Biochemist: Which surface of the target, a bacterial DUF3783 domain-containing protein, does this minibinder cover?

Target sequence: MSDSEFQPIGTGDERMFGPRAFVVSGFEASEQALFLRVLQDAGVGEVPVCFAGHEESQQQLGVLAASPQPAPRPSALARAVVLSGATEAELHRVMSAYRTRGLPRPLWATLTQTSADWTLAELLEELAAERAAIEGA

Starting binder, our first template: MIDRFRFRAFILRRAIRRARRYIKTIPPGGRRVFRVRDDNYLIPRRKKDGKLIISLYMRDDDGWYVRVELIVPR

Folding the sequences together gives this model.
Amino acid sequence: MSDSEFQPIGTGDERMFGPRAFVVSGFEASEQALFLRVLQDAGVGEVPVCFAGHEESQQQLGVLAASPQPAPRPSALARAVVLSGATEAELHRVMSAYRTRGLPRPLWATLTQTSADWTLAELLEELAAERAAIEGA
Amino acid sequence: MIDRFRFRAFILRRAIRRARRYIKTIPPGGRRVFRVRDDNYLIPRRKKDGKLIISLYMRDDDGWYVRVELIVPR
């Protein structure tokens, strides 16, 4: 039995929940351009990106993923990258490419049917609390 | 469980069963962290109304976490 059967990664080619999109927050304008290059490096440069500001934080993630607005938006929101409609292989490629570009570590999540009904603000609060809980354990 | 990936479904099923054993020990507003493997975490959280939400995290080789599942058992 190879170790690949017990890896936390799925099949690698099955697409997860949601329309194909990135919902991201906490990137300054210059960082947004670099993030787009990360996506090109990862082979998903064609996927639309919603760069969320304060107003977007009050909208449901499912709405943001369905109608991405790739305009640069400065914000004080926590840094996060939410992948919608990605495969697990795409997730790994994006995280790997992001790390090589030297941007500060974001909160990472994939969109789920449950979280699609949350506002982005609610998601960011939960991701931060979950990271703190993992790191304090 | 016939869902997406046999070994991932196995990990999730076992992790959920483990969380159910501790569900009554999580106070409203509280959460627990269970390491399922070296690379995965299960985080059940009890909302103030008593409802349970379970997050599954994967950790990559460089120590970064991604939340890959959000489960509302009932």

Structural biologist: The binder's fourth strand pairs with the target's strand at Trp108 to Thr110. On one side lie the target's Leu91, Met95 and Arg99; on the other, a helix bearing Glu126, Glu130 and Ile134. The binder ends at position 74, so higher numbers always belong to the target. Every structure and outcome here is computed, not measured.

Biochemist: Does the binder do worse than the template after R8K+R67V?

Structural biologist: Yes, predicted binding is far worse, and no reliable pose emerges. In the template, the binder's Arg8 forms a salt bridge with Glu88. Its Arg67 makes backbone hydrogen bonds with Trp108 and Thr110, rests against Ala109 and Leu127, and pairs with Glu130. Valine offers that glutamate no polar partner, which may contribute.

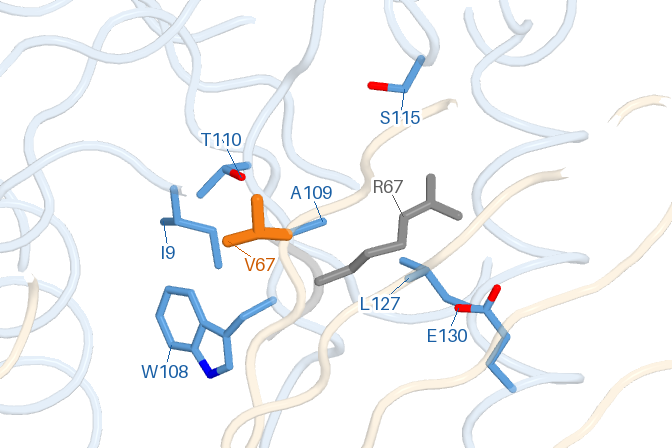
R67V near target Trp108 and Glu130, with the old side chain gray, the new orange and target residues blue. Dashes in these pictures mark polar contacts in a single prediction; the text follows the consensus of the predictions, so the two can differ.

Biochemist: Suppose we introduce F5R+R45K. What happens?

Structural biologist: Predicted binding stays put, so we keep the template. The binder's loop position 5 slides from target Gly10 and Thr11 to Thr11 and Gly12. Lys45 preserves the salt bridge to Glu126, suggesting either positive residue can serve.

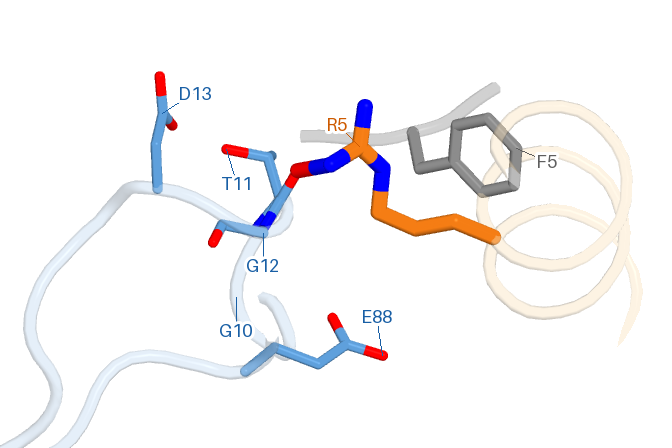
F5R near target Gly10, Thr11 and Gly12, with the old binder laid onto the new pose.

Biochemist: Is the binder improved by R31N+R67W?

Structural biologist: It appears not; predicted binding falls sharply, with no dependable pose. Neutral Asn31 cannot keep the binder's salt bridge to Glu126, and tryptophan may be too bulky where Arg67 reached Glu130.

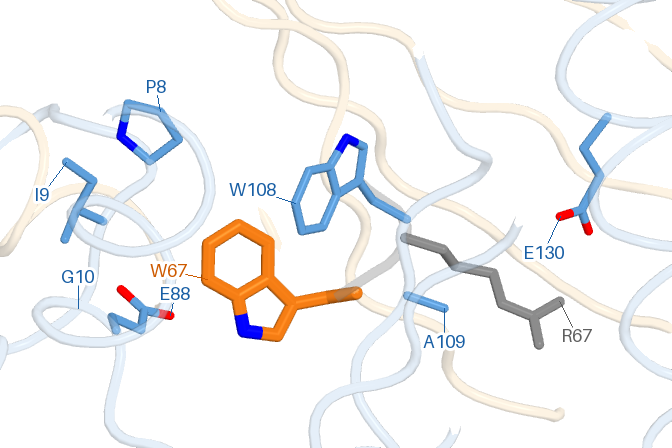
R67W near target Trp108, Ala109 and Glu130, with the variant laid onto the earlier pose.

Biochemist: Does R4F+R8H+R67Y improve or worsen binding?

Structural biologist: It worsens predicted binding greatly, again leaving the pose uncertain. The binder's Arg4 has no steady contact to lose, but the arginines pairing with Glu88 and Glu130 both go. Position 67 is a suspect, though never changed alone.

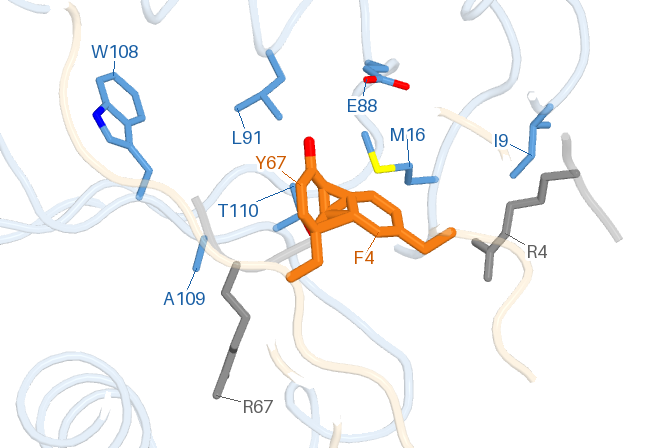
R67Y and R4F, with target Glu88, Leu91, Trp108 and Thr110.

Biochemist: Is F5Q+D39H+R67H worse than the template?

Structural biologist: Yes, far worse in the prediction. The binder's Gln5 lies against target Thr11 and Gly12, and position 39 still makes no steady contact. His67 keeps the strand pairing and hydrogen-bonds to Glu130, but the pose shifts and the binder's Val68 loses its backbone bond to Thr110. Reaching Glu130 is apparently not enough.

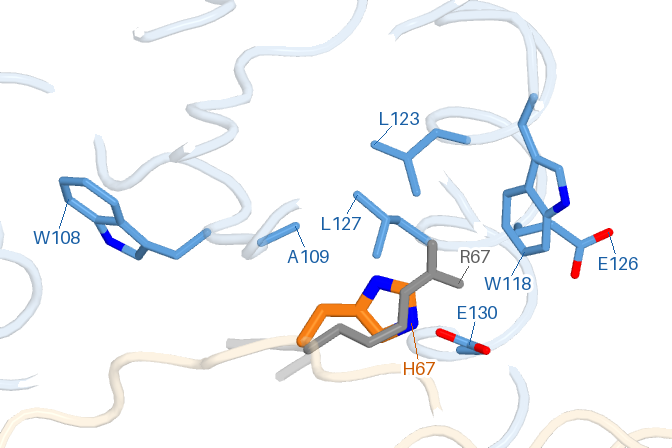
R67H near target Ala109, Leu127 and Glu130.

Biochemist: What happens with F7A+R8H+W64E?

Structural biologist: Predicted binding holds level, and the template stays. The binder's position 7 makes no steady contact either way, and His8 gives up Glu88, so that bridge seems dispensable. Trp64 lies against Tyr98, Arg99, Arg105, Pro106 and Trp108; Glu64 instead touches Met95 and Trp108 and forms salt bridges with Arg105 and Arg131. Charge pairing may repay the lost aromatic packing.

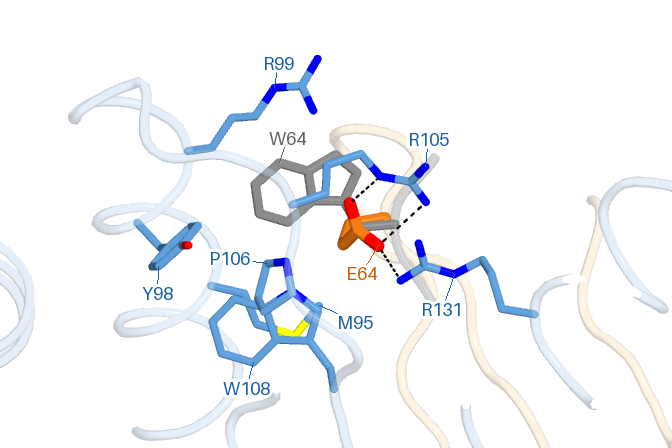
W64E near target Arg105, Trp108 and Arg131.

Biochemist: Does D60Q+V66L make a better binder?

Structural biologist: It appears not; predicted binding worsens. The binder's Gln60 leans on Met95, which Asp60 only grazes. Leu66 keeps valine's contacts with Leu91, Met95 and Trp108 but loses Ala109, and the shifted pose breaks the Val68 backbone bond to Thr110. Leucine, branching farther from the backbone, may suit this strand position less well.

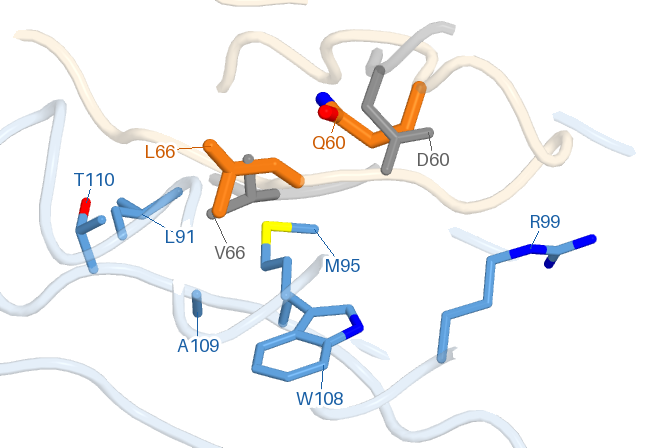
V66L and D60Q near target Leu91, Met95 and Trp108.

Biochemist: Which way does I43S+D60N+V66A move binding?

Structural biologist: Steeply down, by prediction. The binder's Ile43 covers Glu130 and Ile134, whereas serine just brushes Glu130. Asn60 hydrogen-bonds to His92 in a shifted pose. Ala66 bonds to the target strand through its backbone but loses valine's hydrophobic contacts. Shrinking two nonpolar side chains plausibly costs too much packing.

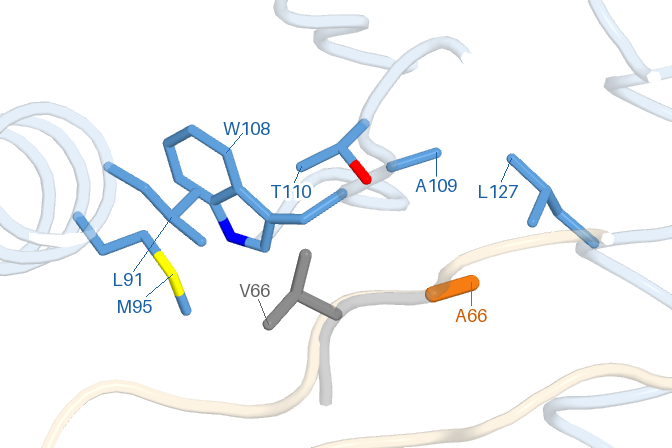
V66A near target Leu91, Met95 and Trp108.

Biochemist: Do we fall behind the template with R8Q+D60Q+R67Y?

Structural biologist: Yes, predicted binding is much weaker. The binder's Gln8 leaves Glu88, and Gln60 touches Met95. Tyr67 still sits against Ala109 and Leu127 but loses Glu130 and the backbone bond to Trp108. The ring may be unsettling the strand pairing, as neighboring Val66 also loses Trp108 and Ala109.

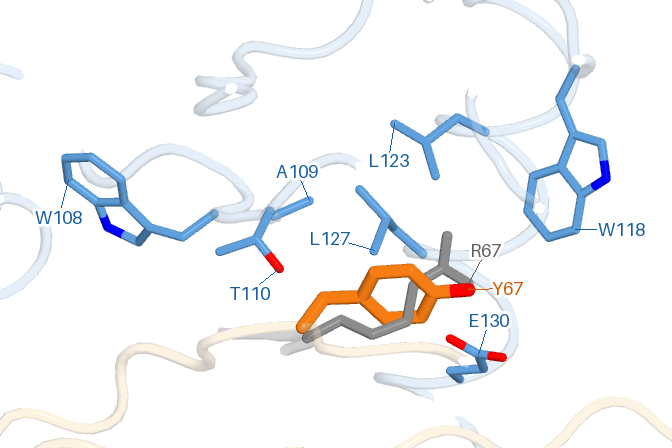
R67Y near target Trp108, Leu127 and Glu130.

Biochemist: And if we introduce R4L+A9D?

Structural biologist: Predicted binding is about the same, so the template stands. Neither binder loop position holds a steady target contact before or after, which probably explains the tolerance.

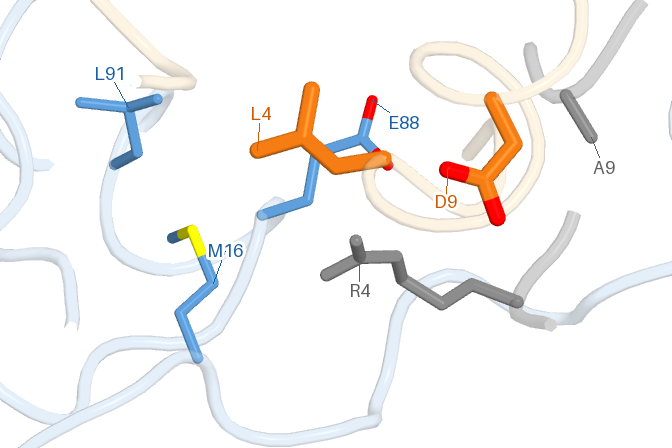
R4L and A9D with target Met16, Glu88 and Leu91, the old binder laid onto the new pose.

Biochemist: Is F7L+I43E+R67Q an improvement?

Structural biologist: It appears not; predicted binding is far worse, with no trustworthy pose. The binder's Phe7 has no steady contact to lose. Glu43 puts a negative charge where isoleucine touches Glu130, just as Gln67 removes a positive one. Repulsion is plausible, but this round cannot convict any single replacement.

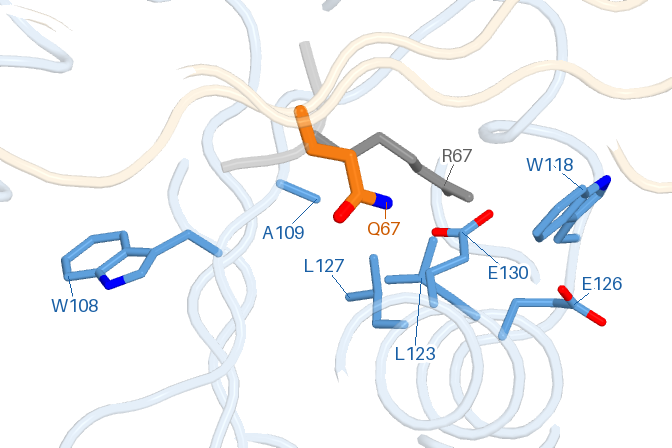
R67Q near target Leu127 and Glu130, with the variant laid onto the earlier pose.

Biochemist: Does D60L+L70Y help or hurt?

Structural biologist: It hurts predicted binding. The binder's Leu60 gains packing against His92 and Met95. However, Leu70 nestles among Thr112, Thr114, Ser115 and Trp118, while Tyr70 leaves them and merely skims target Ile9. The ring may not fit that niche.

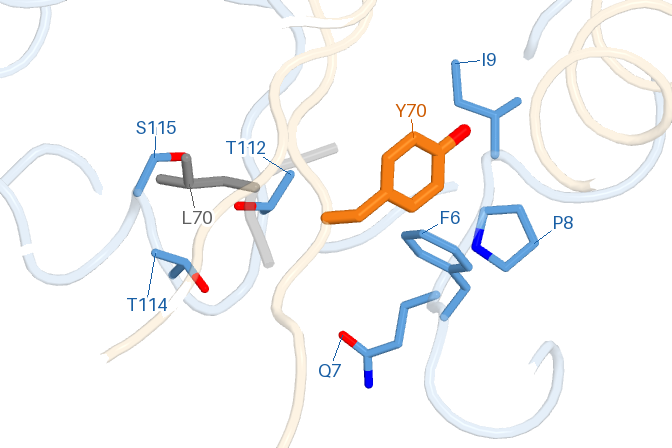
L70Y near target Ile9, Thr112, Thr114 and Ser115.

Biochemist: Is the binder worse than the template after I53Q+V66I?

Structural biologist: No, it is predicted to bind better, and becomes the template. The binder's Ile53 hardly reaches Trp118; glutamine lies against it and hydrogen-bonds to Glu126. Ile66 retains Leu91, Met95, Trp108 and Ala109, keeping valine's strand-friendly branching with an extra carbon. The binder's Leu70 also trades its Thr112 contact for a backbone bond to Thr114. Either replacement could carry the gain.

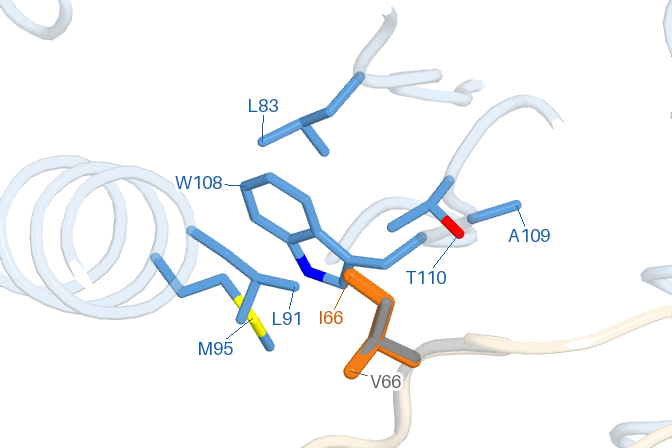
V66I near target Leu91, Met95, Trp108 and Ala109.

Biochemist: What happens on adding A15D+D62Y+R67Q?

Structural biologist: Predicted binding increases, giving a new template. The binder's position 15 stays out of steady contact. Tyr62 rests against Arg99 without Asp62's salt bridge and backbone bond, but the pose shifts and the binder's Asp60 takes over the bridge. Gln67 keeps the strand pairing and packing, and hydrogen-bonds to Glu130. So position 67 need not be charged, and the earlier loss with glutamine probably depends on its companions or template.

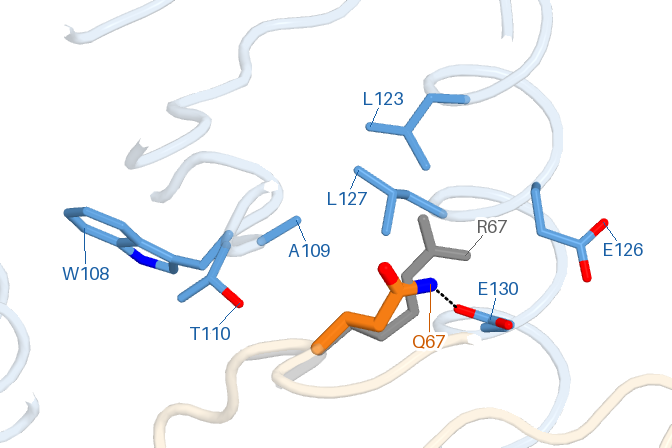
R67Q near target Trp108, Thr110, Leu127 and Glu130.

Biochemist: Is that design improved by Y41T+L70P?

Structural biologist: It appears not; predicted binding drops a long way. The binder's Thr41 loses tyrosine's contact with Ile134. Pro70 keeps leucine's partners and the bond to Thr114, though the pose moves. Uncovering Ile134 may be costly, and proline may strain the strand in ways the contacts do not show.

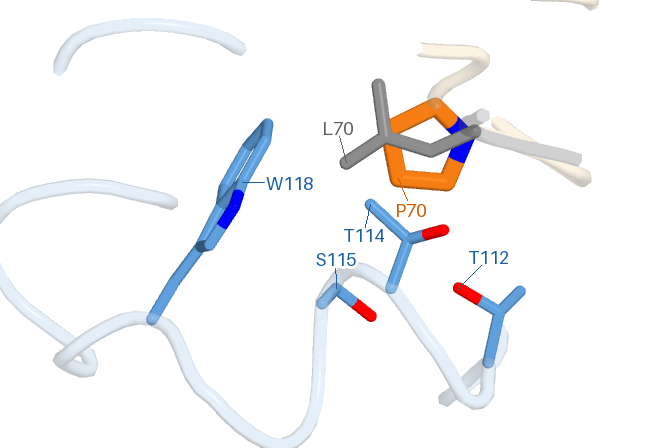
L70P near target Thr112, Thr114, Ser115 and Trp118.

Biochemist: Does F10M+R31A+Y41F strengthen or weaken binding?

Structural biologist: It weakens predicted binding considerably. The binder's position 10 has no steady contact, and Phe41 still covers Ile134. Ala31, however, loses arginine's salt bridge to Glu126 and most of its packing along Ala129 and Ala133. In the shifted pose, the binder's Gln53 also leaves Trp118. Losing Arg31 is the likeliest cause, though it is not isolated.

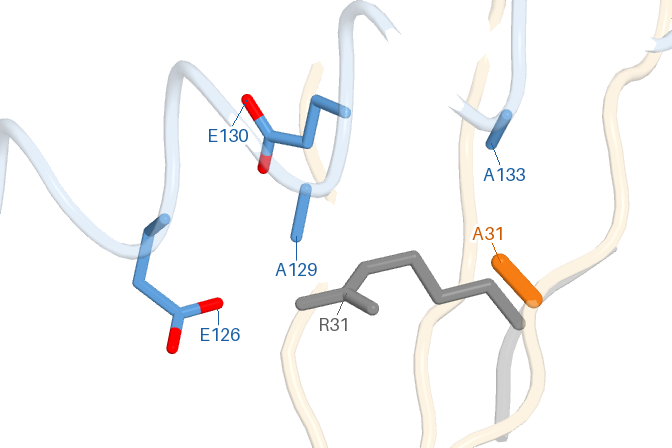
R31A near target Glu126, Ala129 and Ala133.

Biochemist: Is R8K+V72A worse than the template?

Structural biologist: Yes, predicted binding is worse. The binder's position 8 goes from grazing target Pro8 to grazing Glu88, and position 72 only brushes Thr114 either way. Elsewhere, the binder's Tyr65 loses Arg105 and a hydrogen bond to Glu135. The local contacts do not explain the decline.

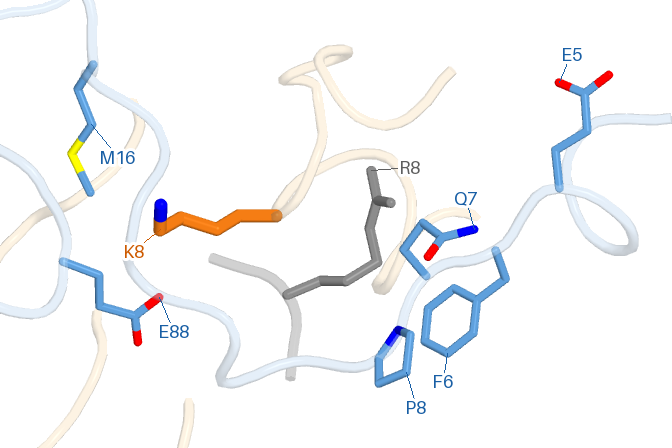
R8K near target Pro8 and Glu88.

Biochemist: Which design comes out best overall?

Structural biologist: The one carrying A15D+I53Q+D62Y+V66I+R67Q. It is predicted to bind far better than the start, with a confidently modelled interface.

Final binder: MIDRFRFRAFILRRDIRRARRYIKTIPPGGRRVFRVRDDNYLIPRRKKDGKLQISLYMRDDYGWYIQVELIVPR

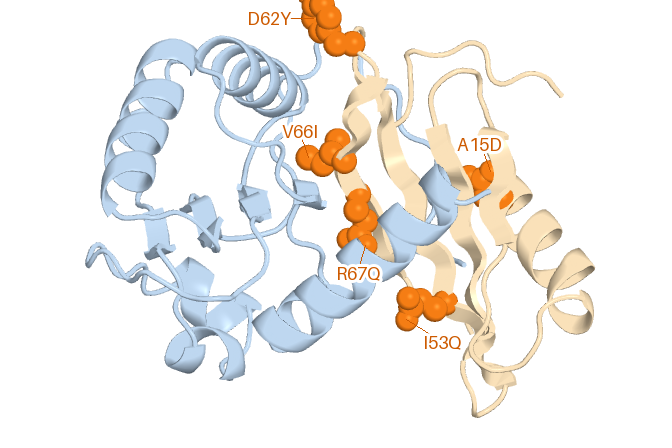
The final complex, with the target pale blue, the binder pale orange and side chains differing from the start as orange spheres.

Biochemist: So what does this target want from a binder?

Structural biologist: The predictions favor a strand paired with the target's Trp108 and Thr110, with close packing on both sides. On that binder strand, they favor isoleucine or valine at 66 against Leu91 and Met95, flexible, polar glutamine or arginine at 67 toward Glu130, and leucine at 70 beside Trp118. Position 64 keeps tryptophan, although glutamate appears tolerable near the target's arginines.

Along the target's acidic helix, they favor binder Arg31, a positive residue at 45 and Gln53 facing Glu126, with Ser55 and Tyr57 hydrogen-bonding to Glu130. The binder's Tyr41 and Ile43 cover Ile134, while Asp60 and Tyr62 meet Arg99.

They disfavor rings or valine at binder position 67, alanine or leucine at 66, tyrosine or proline at 70, serine or glutamate at 43, and shorter side chains at 31 or 41. Every round combines replacements, so these individual preferences remain inferences.